Nanobody substitutions against a cupredoxin domain-containing protein from Actinomycetes

Target sequence: MRRRALLGALLTAPGAAAAASCGRGSAAAPAPPAVSVVVRDIAFDPAEVEVRSGDAVEWVFDDGGILHQVRGDGFDSGIVGGGTFRHTFTAAGEHPYVCSVHPHMTGVVRVVAAG

Starting nanobody, numbered sequentially like the target: EVQLLESGGGLVQAGDSLRLSCAASGRTSDLYIMGWFRQAPGKEREFVAAILWEDDSTYYADSVKGRFTISRDNAKNTVYLQMNSLKPEDTAIYYCAALLKRDPGYTPSRDGFDYWGQGTQVTVSS

All structures and outcomes here are computed, and none has been confirmed by experiment.

1. What does Y to K at position 32 do, where the binder's CDR1 tyrosine rests against target P103? Prediction: The modelled interface improves, and this variant becomes the working design. K32 hydrogen-bonds to the backbone of target S100, probably helped by lysine's flexible reach, and binder P108 gains contact with target I42.

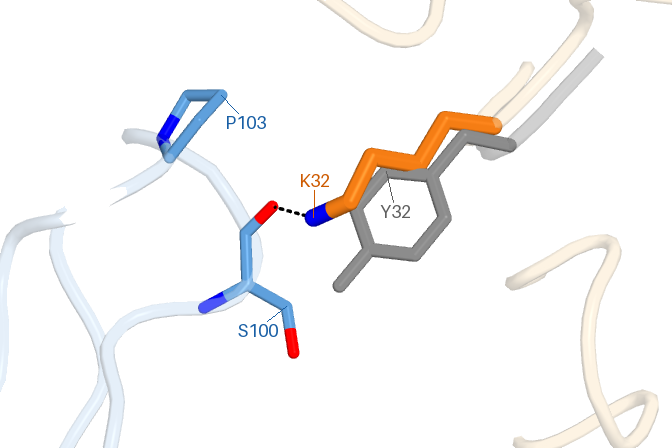
Y to K at position 32 near target S100 and P103, with the old side chain gray, the new one orange and target residues blue. The close-ups each come from a single predicted structure, whose polar contacts are dashed; the text counts only contacts that most of the models share.

2. In CDR3, binder D103 grazes target H104 and binder P104 packs against it. What follows from D to N at position 103 with P to V at position 104? Prediction: Binding is weaker. Binder N103 only brushes target P103, valine finds no steady partner, and binder P108 leaves target H102. Losing proline may loosen the loop, but neither substitution is tested alone.

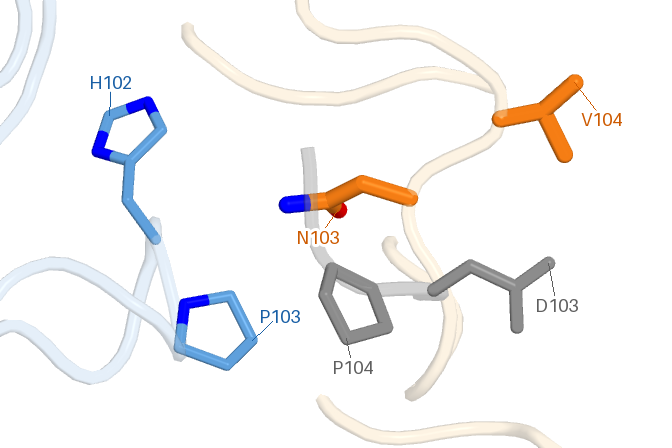
D to N at position 103 and P to V at position 104 near target H102 and P103, with the old binder laid onto the new pose.

3. The binder's R110, in CDR3, hydrogen-bonds to the target's G64 backbone and lies against its I66. How does R to M at position 110 fare? Prediction: It greatly destabilizes the complex, and no reliable pose emerges. Methionine keeps a long nonpolar chain, so arginine's charged, hydrogen-bonding tip is probably what is missed.

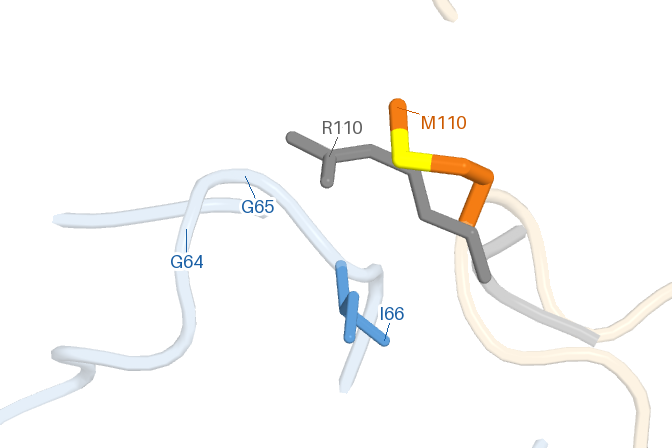
R to M at position 110 near target G64, G65 and I66.

4. Binder D55 in CDR2 forms a salt bridge with target R71, while binder D111 in CDR3 skims target L67 and V101. What about D to L at position 55 plus D to Y at position 111? Prediction: The modelled interface deteriorates sharply, leaving the nanobody's placement uncertain. Leucine cannot form the salt bridge, though the bulky tyrosine could also be responsible.

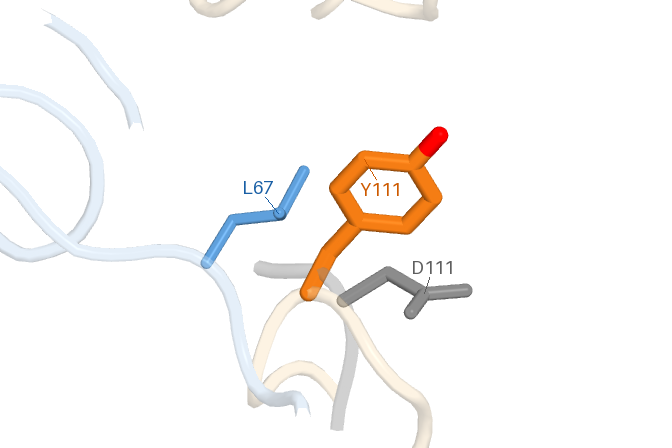
D to Y at position 111 near target L67.

5. What happens with Y to K at position 59? This CDR2 tyrosine hydrogen-bonds to target Q69, R71 and D76 and packs against target D76, G78 and I79. Prediction: Binding is far weaker, with no dependable pose. Lysine likely cannot replace both ring and hydroxyl, and it brings positive charge near target R71.

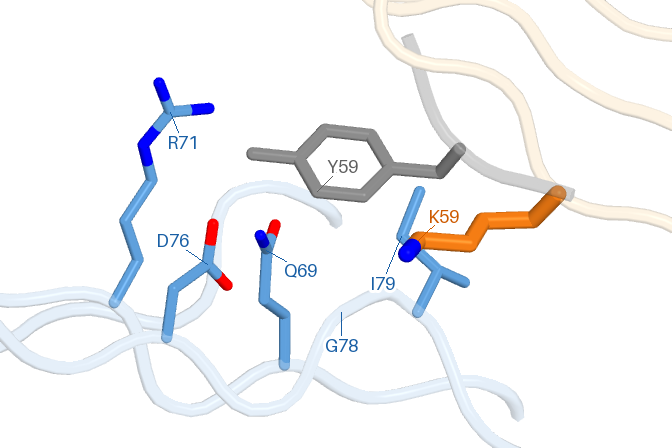
Y to K at position 59 near target Q69, R71, D76, G78 and I79.

6. In the binder's CDR3, L99 presses on target V101 and F113 just reaches it. What do L to F at position 99 and F to I at position 113 bring? Prediction: This variant is far inferior by the score and cannot be placed with confidence. Both sites stay hydrophobic, suggesting that shape matters at one or both.

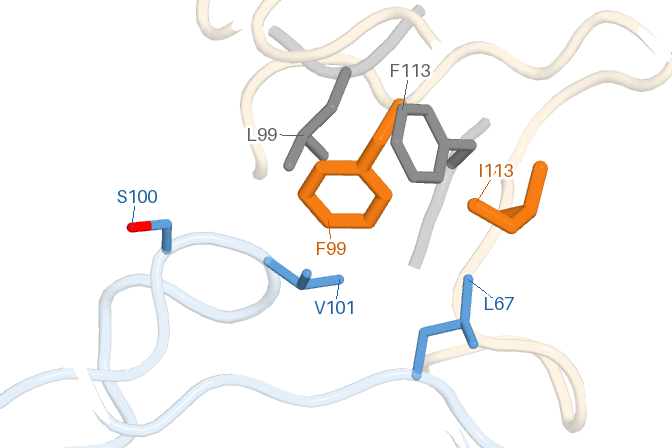
L to F at position 99 and F to I at position 113 near target L67, S100 and V101.

7. Binder D55 pairs with target R71. What is the effect of D to E at position 55? Prediction: The complex is strongly destabilized. E55 keeps the salt bridge and adds packing on target R71, while binder K32 trades its bond to target S100 for contact with target P103. The longer side chain may shift the nanobody's seating.

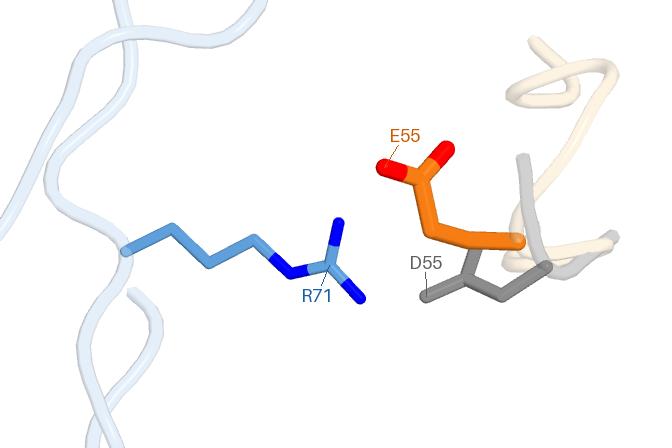
D to E at position 55 near target R71.

8. Binder L52 in CDR2 sits against target R71 and S100, and binder D111 lightly touches target L67 and V101. How do L to I at position 52 and D to I at position 111 compare? Prediction: Binding is much weaker. I52 only grazes leucine's partners, I111 has no steady contact, and binder P108 loses target I42. Isoleucine's branching may fit poorly at either site.

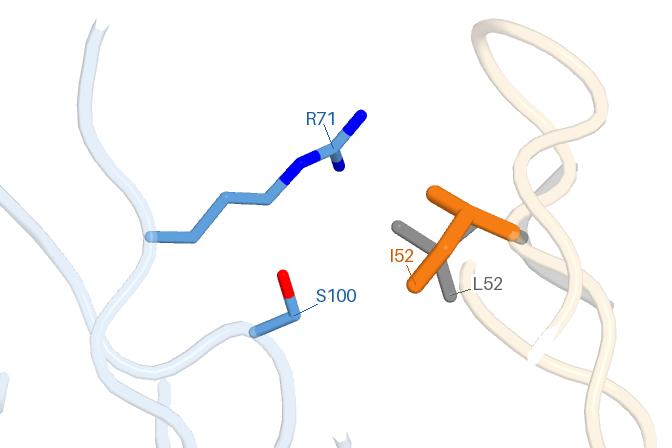
L to I at position 52 near target R71 and S100.

9. What comes of P to Y at position 108, where the CDR3 proline contacts target I42 and H102? Prediction: The substitution stabilizes the complex and joins the working design. Y108 packs against target H102 and H104, plausibly because its broad ring suits the histidines. Binder K32 and L99 now contact target P103, although K32 loses its bond to target S100.

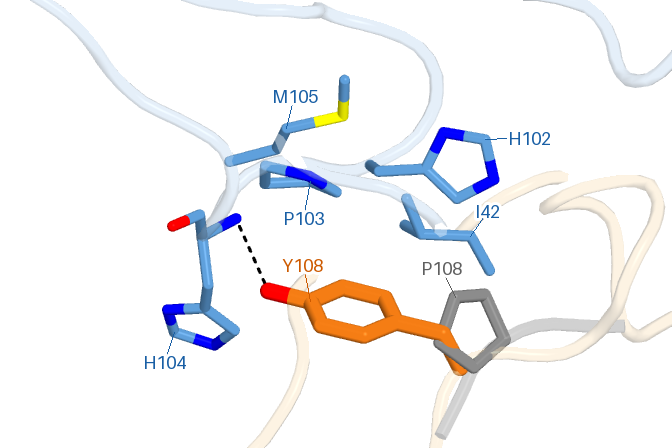
P to Y at position 108 near target I42, H102, P103, H104 and M105.

10. Binder E54 in CDR2 forms a salt bridge with target R71, and binder G112 in CDR3 brushes target V101 and H102. What results from E to D at position 54 with G to P at position 112? Prediction: The variant is superior by the score, and both substitutions carry forward. D54 has no steady contact, whereas P112 packs on target V101 and H102. Target H104 gains packing from binder T107 and a backbone hydrogen bond from binder Y108, while binder L52 and L99 lose target R71 and P103, respectively. Proline may brace the loop, but the credit cannot be divided.

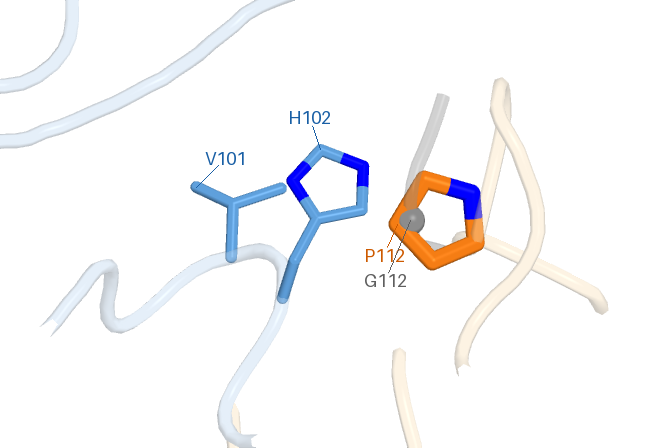
G to P at position 112 near target V101 and H102.

11. Binder F113 makes only glancing contact with target V101. What does F to L at position 113 change? Prediction: The modelled interface deteriorates greatly. Leucine makes the same faint contact, and binder P104 gains target H104, but binder T107, Y108 and S109 lose packing or backbone bonds at target H102 and H104. The phenylalanine may support CDR3's shape.

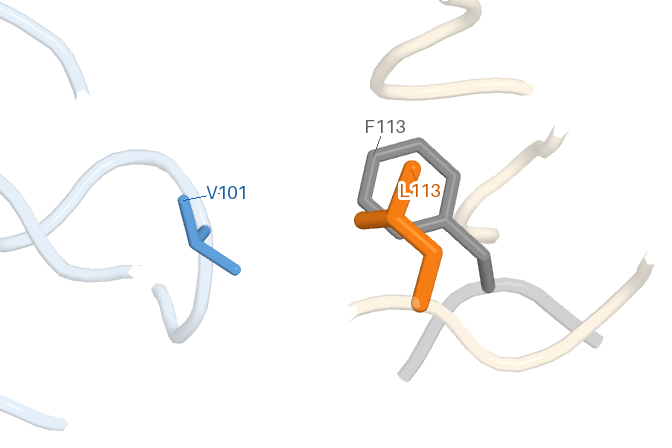
F to L at position 113 near target V101.

12. Binder I33 in CDR1 grazes target S100 and V101, while binder Y59 bonds to target Q69, R71 and D76 and covers target G78 and I79. What about I to N at position 33 together with Y to N at position 59? Prediction: Binding is far weaker, and no convincing pose forms. Both substitutions remove nonpolar bulk, and either could be responsible.

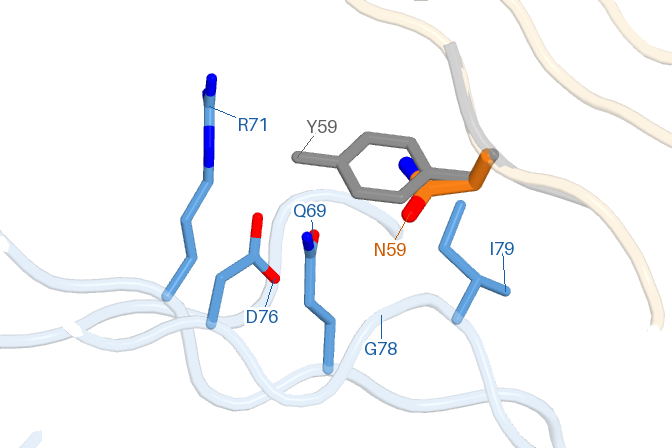
Y to N at position 59 near target Q69, R71, D76, G78 and I79, with the variant laid onto the earlier design's pose.

13. How does P to V at position 112 fare, given that this binder proline rests on target V101 and H102? Prediction: It heavily destabilizes the complex. Valine keeps both contacts and binder Y108 gains target I42, yet binder T107, Y108 and S109 lose packing or backbone bonds at the two histidines. Proline's backbone constraint probably matters beyond its packing.

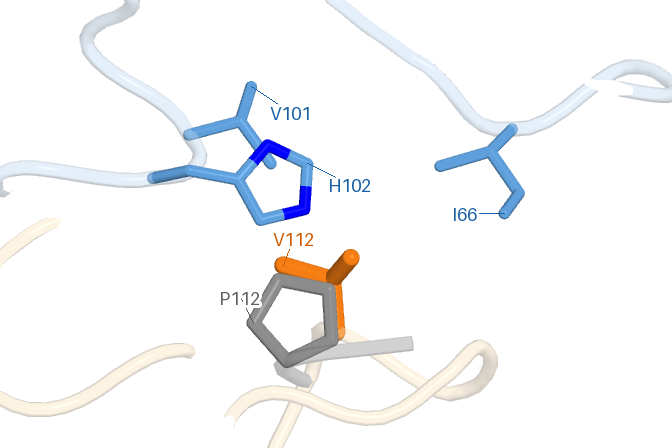
P to V at position 112 near target I66, V101 and H102.

14. Binder Y108 lies against target H102, P103 and H104, with a backbone hydrogen bond to the last. What does Y to P at position 108 do? Prediction: The result is far inferior by the score. Proline only skims target I42 and P103. Binder R102 gains target P103 and binder Y106 gains target H104, but binder T107 and R110 lose contacts with the histidines. Proline lacks both an aromatic ring and a backbone NH, which likely explains the loss.

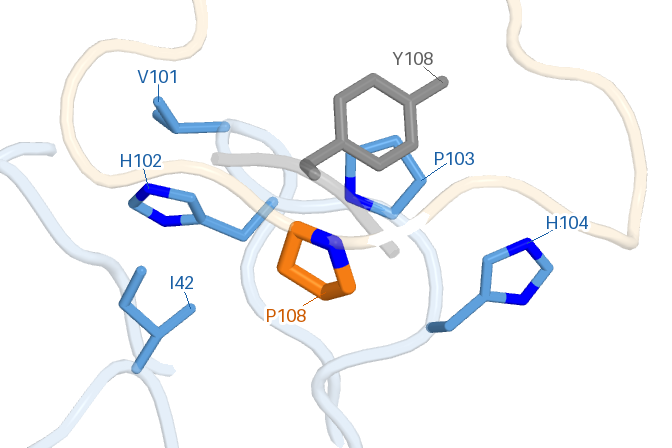
Y to P at position 108 near target I42, V101, H102, P103 and H104.

15. Binder D55 pairs with target R71, and binder S109 in CDR3 makes a backbone hydrogen bond with target H102. What follows from D to E at position 55 plus S to I at position 109? Prediction: Binding is much weaker. The salt bridge survives and binder I33 gains packing on target V101, but I109 merely brushes target I42 and I66. Binder T107 and Y108 lose interactions with target H104, and binder R110 loses target I42. Isoleucine may crowd the loop, though glutamate could contribute.

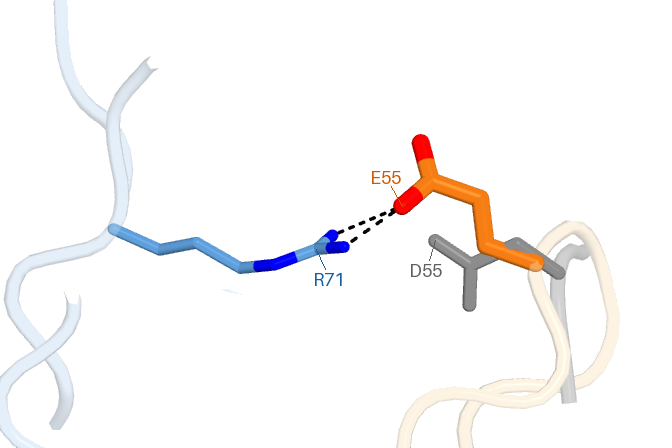
D to E at position 55 near target R71.

16. What does I to N at position 33 do alone, where the binder's isoleucine lightly touches target S100 and V101? Prediction: The modelled interface deteriorates severely, with no trustworthy pose, so this substitution could suffice to explain variant 12. Such faint contacts do not explain the drop; isoleucine may support the neighbouring binder loops.

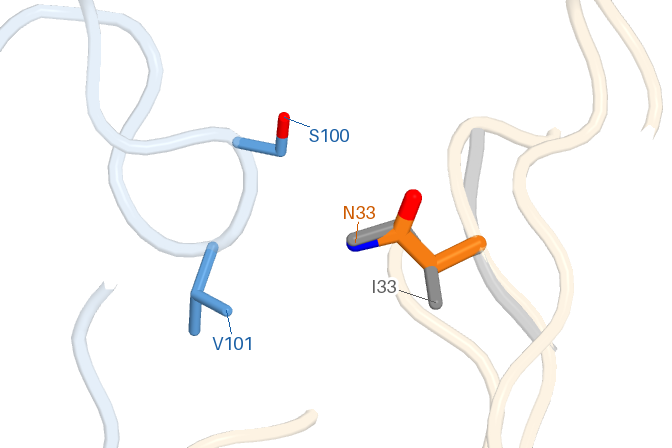
I to N at position 33 near target S100 and V101, with the variant laid onto the earlier design's pose.

17. Binder D55 still forms its salt bridge with target R71. How does D to E at position 55 fare alone in the present working design? Prediction: Binding is weaker, though less drastically than in variant 7. The bridge persists, so the contacts offer no explanation, but aspartate's shorter reach seems to fit better.

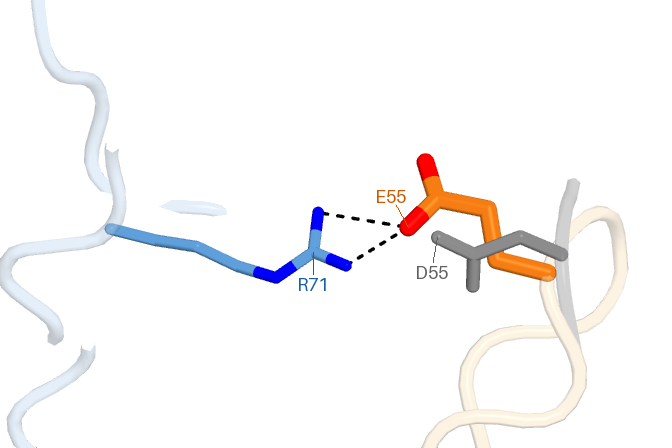
D to E at position 55 near target R71.

The best design overall is variant 10, far superior to the start by the score and with a confidently modelled interface. It carries Y to K at position 32, E to D at position 54, P to Y at position 108 and G to P at position 112.

Final sequence: EVQLLESGGGLVQAGDSLRLSCAASGRTSDLKIMGWFRQAPGKEREFVAAILWDDDSTYYADSVKGRFTISRDNAKNTVYLQMNSLKPEDTAIYYCAALLKRDPGYTYSRDPFDYWGQGTQVTVSS

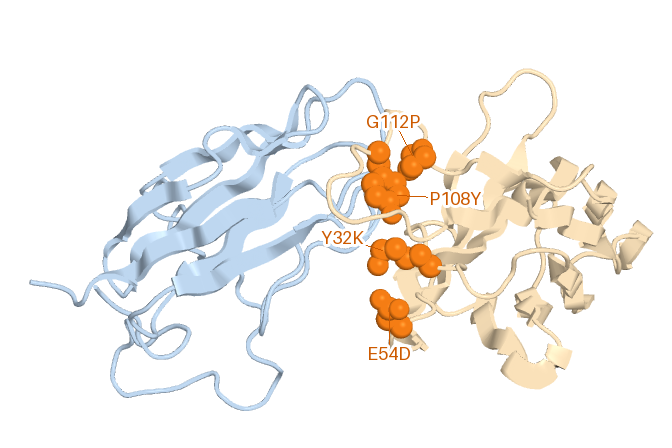
The final complex, with the target pale blue, the binder pale orange and side chains that differ from the start as orange spheres.

The predictions favor a binder that grips the target's S100 to H104 loop with CDR3. That means aromatic Y108 against the histidines, rigid P112 and aliphatic L99 against target V101, and backbone hydrogen bonds from binder positions 108 to 110. Binder T107 adds packing on target H104, arginine is preferred at 110 beside target I42 and I66, and lysine at 32 beside target P103.

Around target R71, the predictions favor the short acid D55 and the ring and hydroxyl of Y59 on the binder. Binder S57 also hydrogen-bonds to R71, and framework F37 and F47 cover target L67, with F47 reaching target I79, though these three are never varied.

The modelled results argue against lengthening binder D55, removing the ring at 59 or 108, or replacing P112 with valine. They also favor keeping hydrophobic I33 and aromatic F113, which make little contact with the target but may hold the binding loops in shape.